Biochemist: The target is a DUF6883 domain-containing protein from Methylobacterium.

Target sequence: MTDPDAWPSRFHVTPAKVTAYLLNPSHRDGAAKCRFLAAFGFTPGDPDALMEALLDHARRPNFRGFLPGYRAIKLYFEGPFAARAGVDPQVRTVWQVDDADPSRTARFITLKPLPRPRP

Starting minibinder: NEENEVIPIAEARRQLRRPAPRTRAEKRALLRTNLRHYRSMVRQMIAAEKRLAEGGGGENADEIAALIDQLLDLSVRLHNAVQELEAQLAQ

Backbone model:
Amino acid sequence: MTDPDAWPSRFHVTPAKVTAYLLNPSHRDGAAKCRFLAAFGFTPGDPDALMEALLDHARRPNFRGFLPGYRAIKLYFEGPFAARAGVDPQVRTVWQVDDADPSRTARFITLKPLPRPRP
Amino acid sequence: NEENEVIPIAEARRQLRRPAPRTRAEKRALLRTNLRHYRSMVRQMIAAEKRLAEGGGGENADEIAALIDQLLDLSVRLHNAVQELEAQLAQ
Repeated sequence: MTDPDAWPSRFHVTPAKVTAYLLNPSHRDGAAKCRFLAAFGFTPGDPDALMEALLDHARRPNFRGFLPGYRAIKLYFEGPFAARAGVDPQVRTVWQVDDADPSRTARFITLKPLPRPRP
Repeated sequence: NEENEVIPIAEARRQLRRPAPRTRAEKRALLRTNLRHYRSMVRQMIAAEKRLAEGGGGENADEIAALIDQLLDLSVRLHNAVQELEAQLAQ
């Protein structure tokens, strides 16, 4: 299990990640994620709801491991994402703590929808 | 008669098809070789992340986001492979 000293002191979602990427239908890589999130009730009119769901997803039951990074360590989480509508989808969220950051803040990097379990 | 005993062809084929048992040391050596290869791929992945960070900048956010997604998916797969191999070596 995770070393308690390696766990981030806090998690943070930069508002631009939500407003300019995940909820921006014009973002080239983000448009598909924007449509995915809209299907589960997340809209540009309430970006705080998505920020809260991202932070809620980054919790110990969903934690899957640390990943190496360039002058950083990453954490990845997989599990149900608290939808505003419909059944909670499965997603991966990835967060990063930069080696040089003394606050040990894990900032949100990306969300990836995961395939549904097959029947 | 049967003074000369001949092994039936089917039995001989079964004996030849049986893989030679690997010793514990041989199995562990193979696991260490595989682990070394996966760790080398992790180093290459980190080098690729460095090139993206140094060459990308904000103007490439769209293309960088897709490459970051692919890189992170590879990182998860490598992490799981390394953990599995380490678990096998601990036995």

Structural biologist: Every structure and every effect on binding here comes from computation, not experiment.

Biochemist: Should I expect the binder edits L72Y/V76L to leave binding intact, or change it?

Structural biologist: Change it, much for the worse, in the prediction. Binder L72 rests against target K74 and V94, and binder V76 against target L67, Y76 and R92. The variant has no reliable placement. Larger side chains may crowd this face of helix 3, though neither edit is isolated.

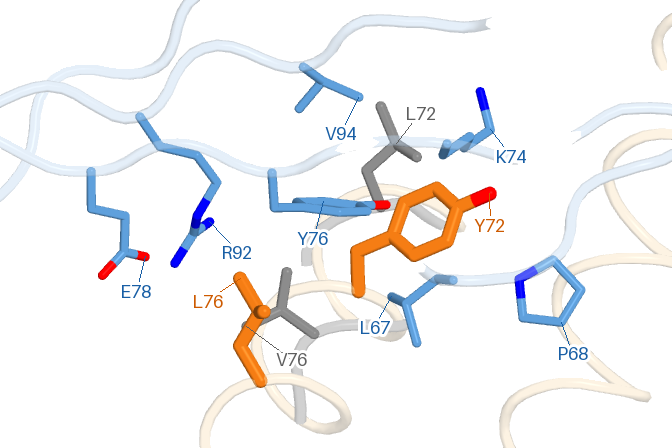
L72Y/V76L, with old side chains gray, new ones orange, and target residues including K74, Y76 and V94 blue. Here and below, any dashes link polar atoms that lie close in one sampled model; some don't hold up in repeat predictions, and the text doesn't count them.

Biochemist: D69E: keep or toss, binding-wise?

Structural biologist: Keep; predicted binding improves greatly, and this becomes the working design. Both acids, on helix 3, form a salt bridge with target K33 and a hydrogen bond with T110. Glutamate's extra reach may let the binder settle better, since its Y38 and S75 now meet target L67.

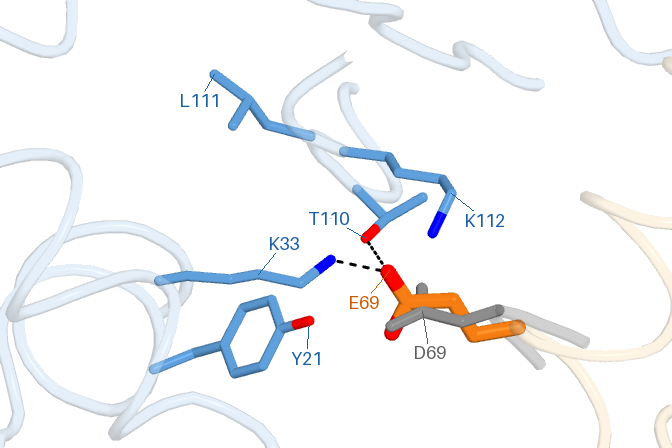
D69E with target Y21, K33, T110 and K112.

Biochemist: Should M45D be avoided, or adopted?

Structural biologist: Avoided; predicted binding drops sharply. The methionine, on helix 2, lies against target L67, while aspartate yields no dependable complex. Burying a charge beside that leucine is probably costly.

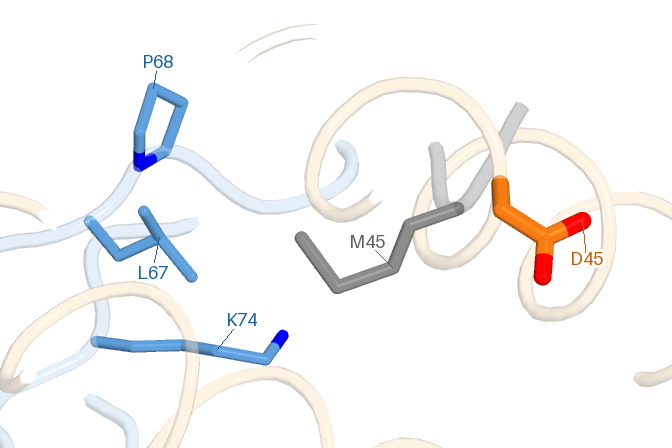
M45D laid onto the earlier pose, with target L67, P68 and K74.

Biochemist: Does E54Y make this a better binder?

Structural biologist: No, a far worse one, as modelled. The helix 2 glutamate only grazes target Y70, and tyrosine finds no lasting partner. Binder Y38, A53 and D73 also lose their packing against target L67, Y70 and K112, respectively. Nearby aromatic rings need not stack.

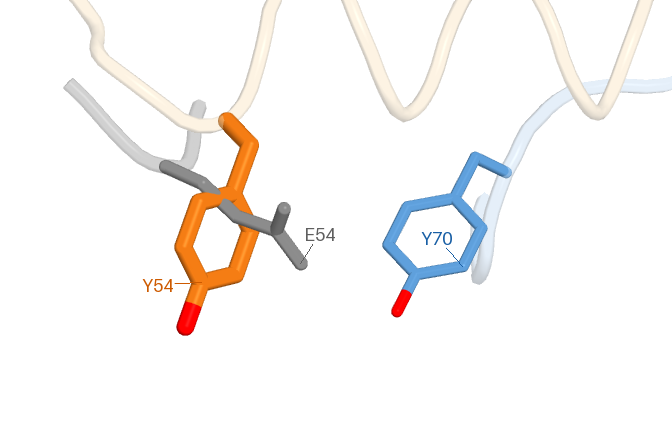
E54Y with target Y70.

Biochemist: Does V6T/T33V strengthen binding?

Structural biologist: Yes, predicted binding strengthens, and both edits join the working design. Neither binder position, 6 in a loop or 33 in helix 2, steadily touches the target before or after. Elsewhere, binder H79 meets target L67 as binder S75 leaves it, and binder N80 gains a hydrogen bond to target R64. The effect seems indirect, and neither edit can be credited alone.

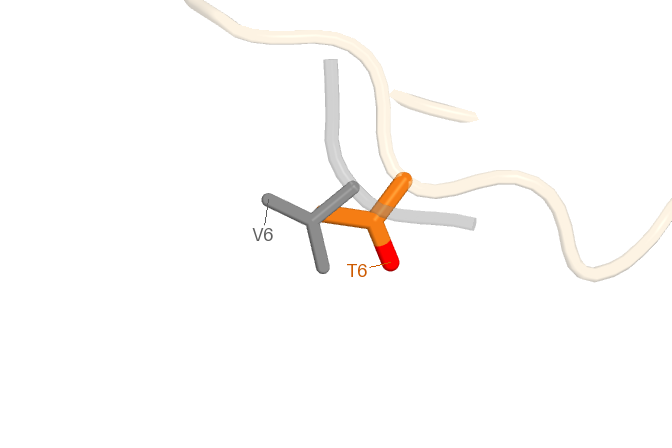
V6T, with no target residue close enough to draw.

Biochemist: Should I expect Q83I to change binding?

Structural biologist: Yes, expect a large change for the worse. The helix 3 glutamine hydrogen-bonds to target Y76 and the backbone of target R64. Isoleucine's side chain cannot do that and makes no stable contact. Binder H79 also loses its hydrogen bond to target Y76.

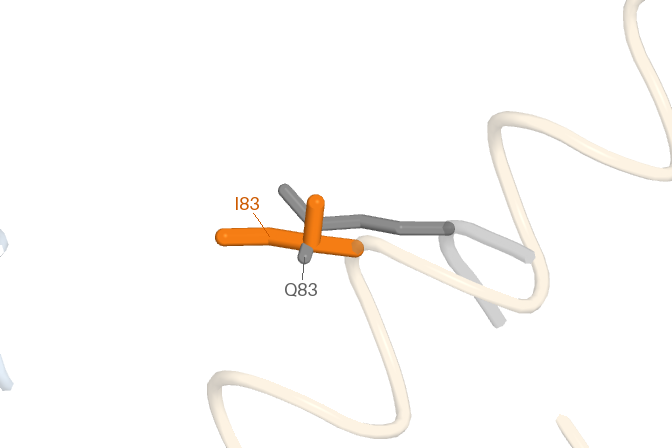
Q83I, with the old binder laid onto the new pose and no target residue near enough to draw.

Biochemist: Keep or toss I46S/E49K?

Structural biologist: Toss; computed binding is far worse, with no trustworthy docking. On helix 2, I46 covers target P68, G69 and Y70, while binder E49 hydrogen-bonds to the target's Y70 backbone and pairs with its K74. Serine offers less hydrophobic surface and lysine may repel K74; either could be responsible.

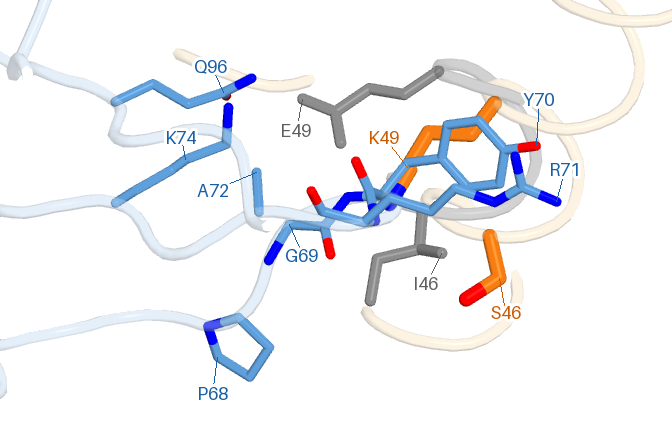
I46S/E49K laid onto the earlier pose, with target P68, G69, Y70 and K74.

Biochemist: Should I avoid I46L, or use it?

Structural biologist: Avoid it; modelled binding falls steeply. Leucine touches the same target P68, G69 and Y70, but binder Y38 leaves target L67, and binder M45 and L72 leave target K74. Moving the side chain's branch may shift how the helices sit.

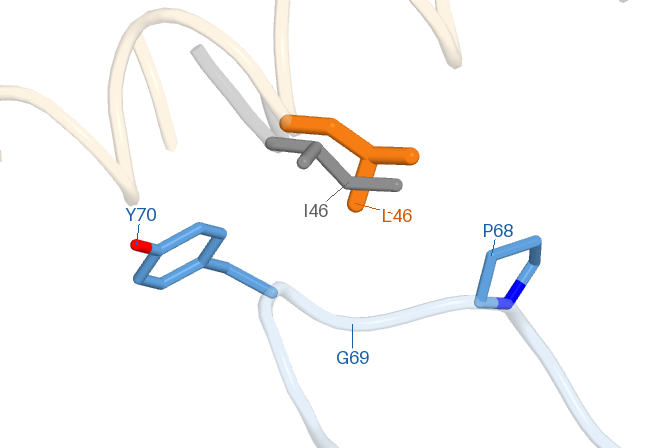
I46L with target P68, G69 and Y70.

Biochemist: Does D73N make the binder better?

Structural biologist: No, it is predicted to be much worse. The helix 3 aspartate forms a salt bridge with target R92 and leans on K112; neutral asparagine merely brushes them. Binder E54 and N80 also lose hydrogen bonds to target Y70 and R64, respectively. Since size hardly changes, charge probably matters here.

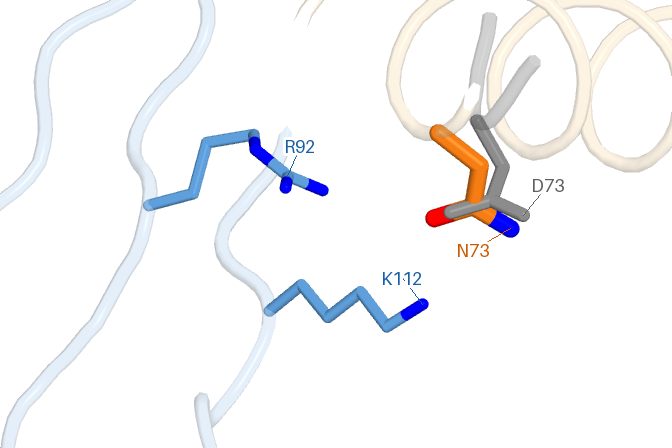
D73N with target R92 and K112, the old binder laid onto the new pose.

Biochemist: Does V42L/N80Q strengthen binding to the target?

Structural biologist: No, predicted binding gets far weaker. V42, on helix 2, sits against target P68, a contact leucine fails to hold. N80, on helix 3, hydrogen-bonds to target R64, Y76 and E78, whereas glutamine retains only Y76. Both replacements may be too long, but this round cannot separate them.

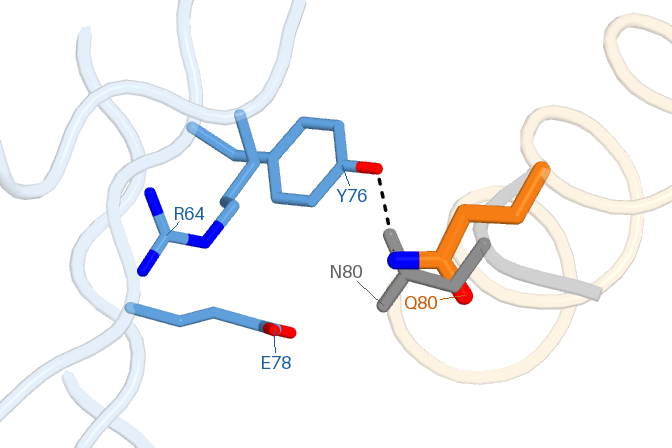
N80Q with target R64, Y76 and E78.

Biochemist: Would V76I/N80R leave binding intact, or change it?

Structural biologist: Change it for the worse, by the prediction. Isoleucine keeps valine's contacts with target Y76 and R92 and adds L67. Arginine trades asparagine's hydrogen bonds for a salt bridge with target E78, but brings positive charge near target R92. Binder H79 also loses its hold on target L67 and Y76. The costs apparently outweigh the gains.

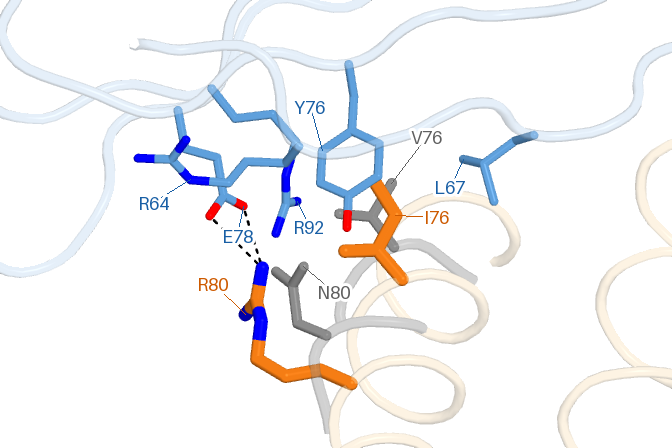
V76I/N80R with target R64, L67, Y76, E78 and R92.

Biochemist: K50R/E54D: keep or toss?

Structural biologist: Toss; modelled binding worsens greatly. At binder position 50, on helix 2, arginine lies against target Y70 as lysine does. The shorter aspartate at 54 loses glutamate's hydrogen bond to that tyrosine, and binder E49 stops packing against it. Lost reach is plausible, though arginine may contribute.

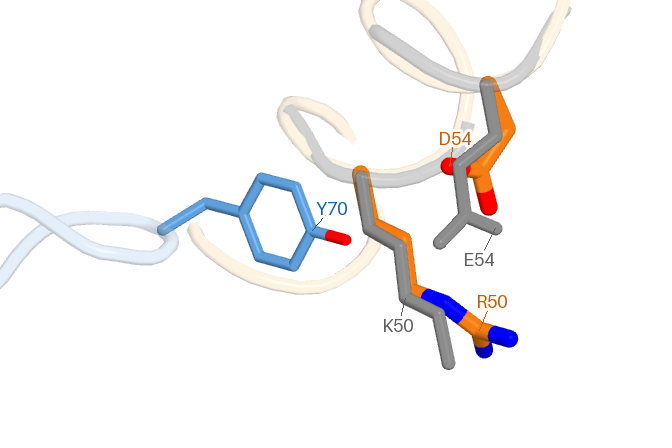
K50R/E54D with target Y70.

Biochemist: Should E49K/D73I be avoided, or taken up?

Structural biologist: Avoided; expected binding plunges, and no convincing complex emerges. Binder E49 and D73 form salt bridges with target K74 and R92, respectively. Reversing one charge and removing the other likely spoils the match to this basic surface.

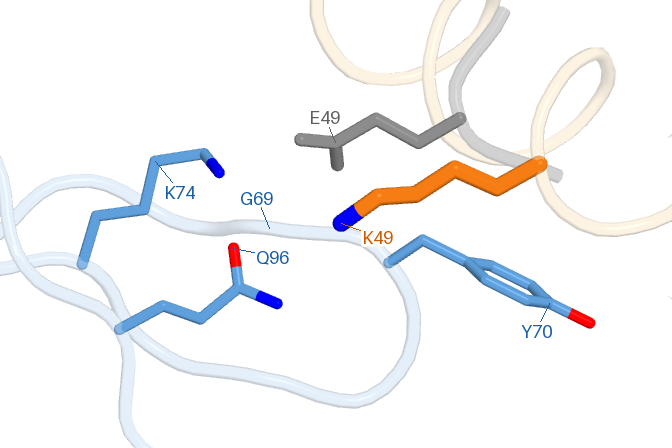
E49K laid onto the earlier pose, with target G69, Y70, K74 and Q96.

Biochemist: Does L72R give a better binder?

Structural biologist: No, a much worse one in the prediction. Leucine nestles against target K74 and V94, while arginine leaves the binder without a credible placement. It adds bulk and a charge that K74 could repel. Together with the earlier round containing L72Y, this suggests limited room.

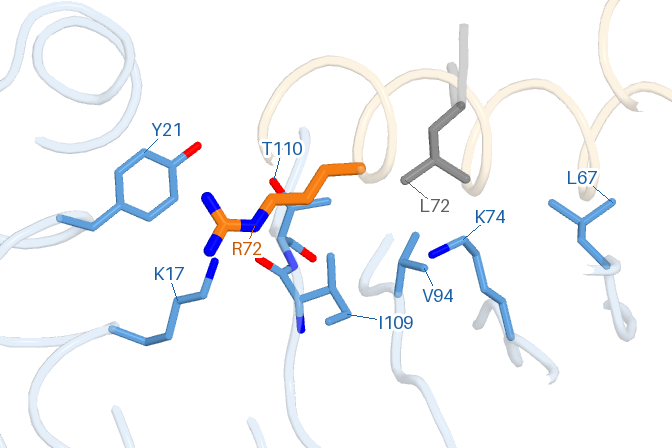
L72R laid onto the earlier pose, with target residues including Y21, K74 and V94.

Biochemist: Does E63R strengthen binding?

Structural biologist: No, computed binding weakens greatly. The helix 3 glutamate only skims target R28, and arginine only skims target D29. Binder Y38 and M45 lose touch with target L67 and K74, but the faint local contacts don't explain so large an effect.

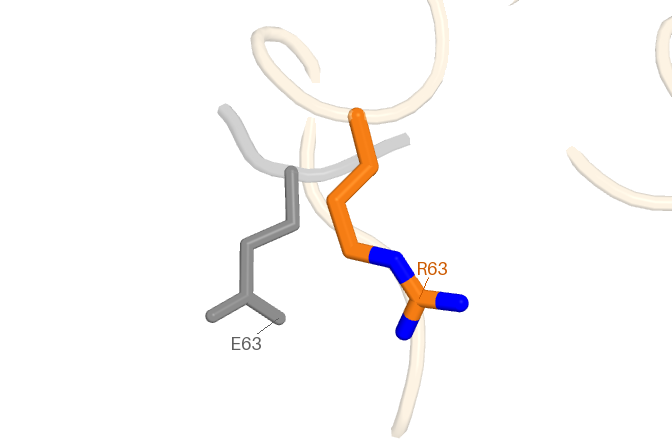
E63R, with the old binder laid onto the new pose and no target residue near enough to draw.

Biochemist: Should I expect V76I alone to leave binding intact, or change it?

Structural biologist: Expect it to become far worse. Isoleucine again adds target L67 to valine's partners, Y76 and R92. However, binder Y38, I46 and E49 lose packing against target L67, P68 and Y70, respectively, so the extra methyl group may unseat helix 2. The milder loss with V76I/N80R suggests that arginine partly compensates in that pair.

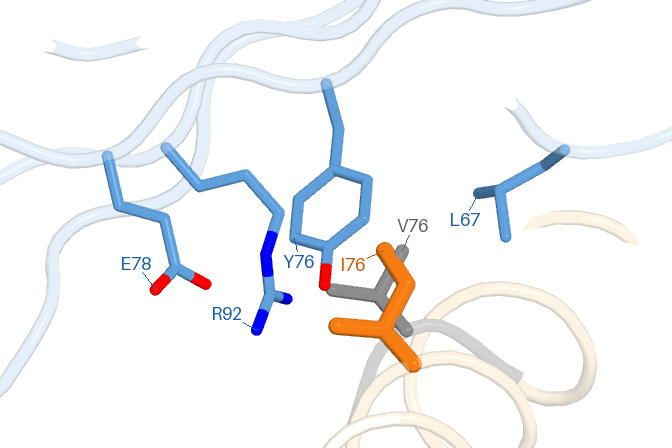
V76I with target L67, Y76, E78 and R92.

Biochemist: Which design comes out best?

Structural biologist: The one carrying V6T/T33V/D69E. It is predicted to bind far better than the start, with a confidently modelled interface.

Final sequence: NEENETIPIAEARRQLRRPAPRTRAEKRALLRVNLRHYRSMVRQMIAAEKRLAEGGGGENADEIAALIEQLLDLSVRLHNAVQELEAQLAQ

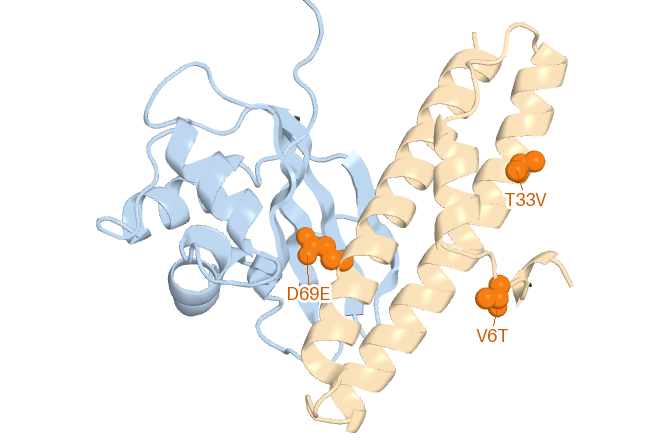
The final complex, with the target pale blue, the binder pale orange and the V6T/T33V/D69E side chains as orange spheres.

Biochemist: What does this target want from a binder?

Structural biologist: The predictions favor acids facing its basic residues: binder E49, E69 and D73 opposite target K74, K33 and R92, respectively, with glutamate preferred over aspartate at 69. They also favor closely fitted nonpolar surface. Binder Y38, V42, M45 and I46 cover the target's L67 to Y70 stretch and K74, while binder L72 and V76 lie against its strands.

Polar side chains of suitable length complete the interface. Binder E54 hydrogen-bonds to target Y70, and binder H79, N80 and Q83 form a network around target Y76, R64 and E78.

The predictions argue against removing or reversing the binder's interface acids, even peripheral E63, putting charge at 45 or 72, or making 83 hydrophobic. Even conservative swaps at 46 and 76 fare badly, so a preserved or added contact has to be weighed against what the rest of the interface loses.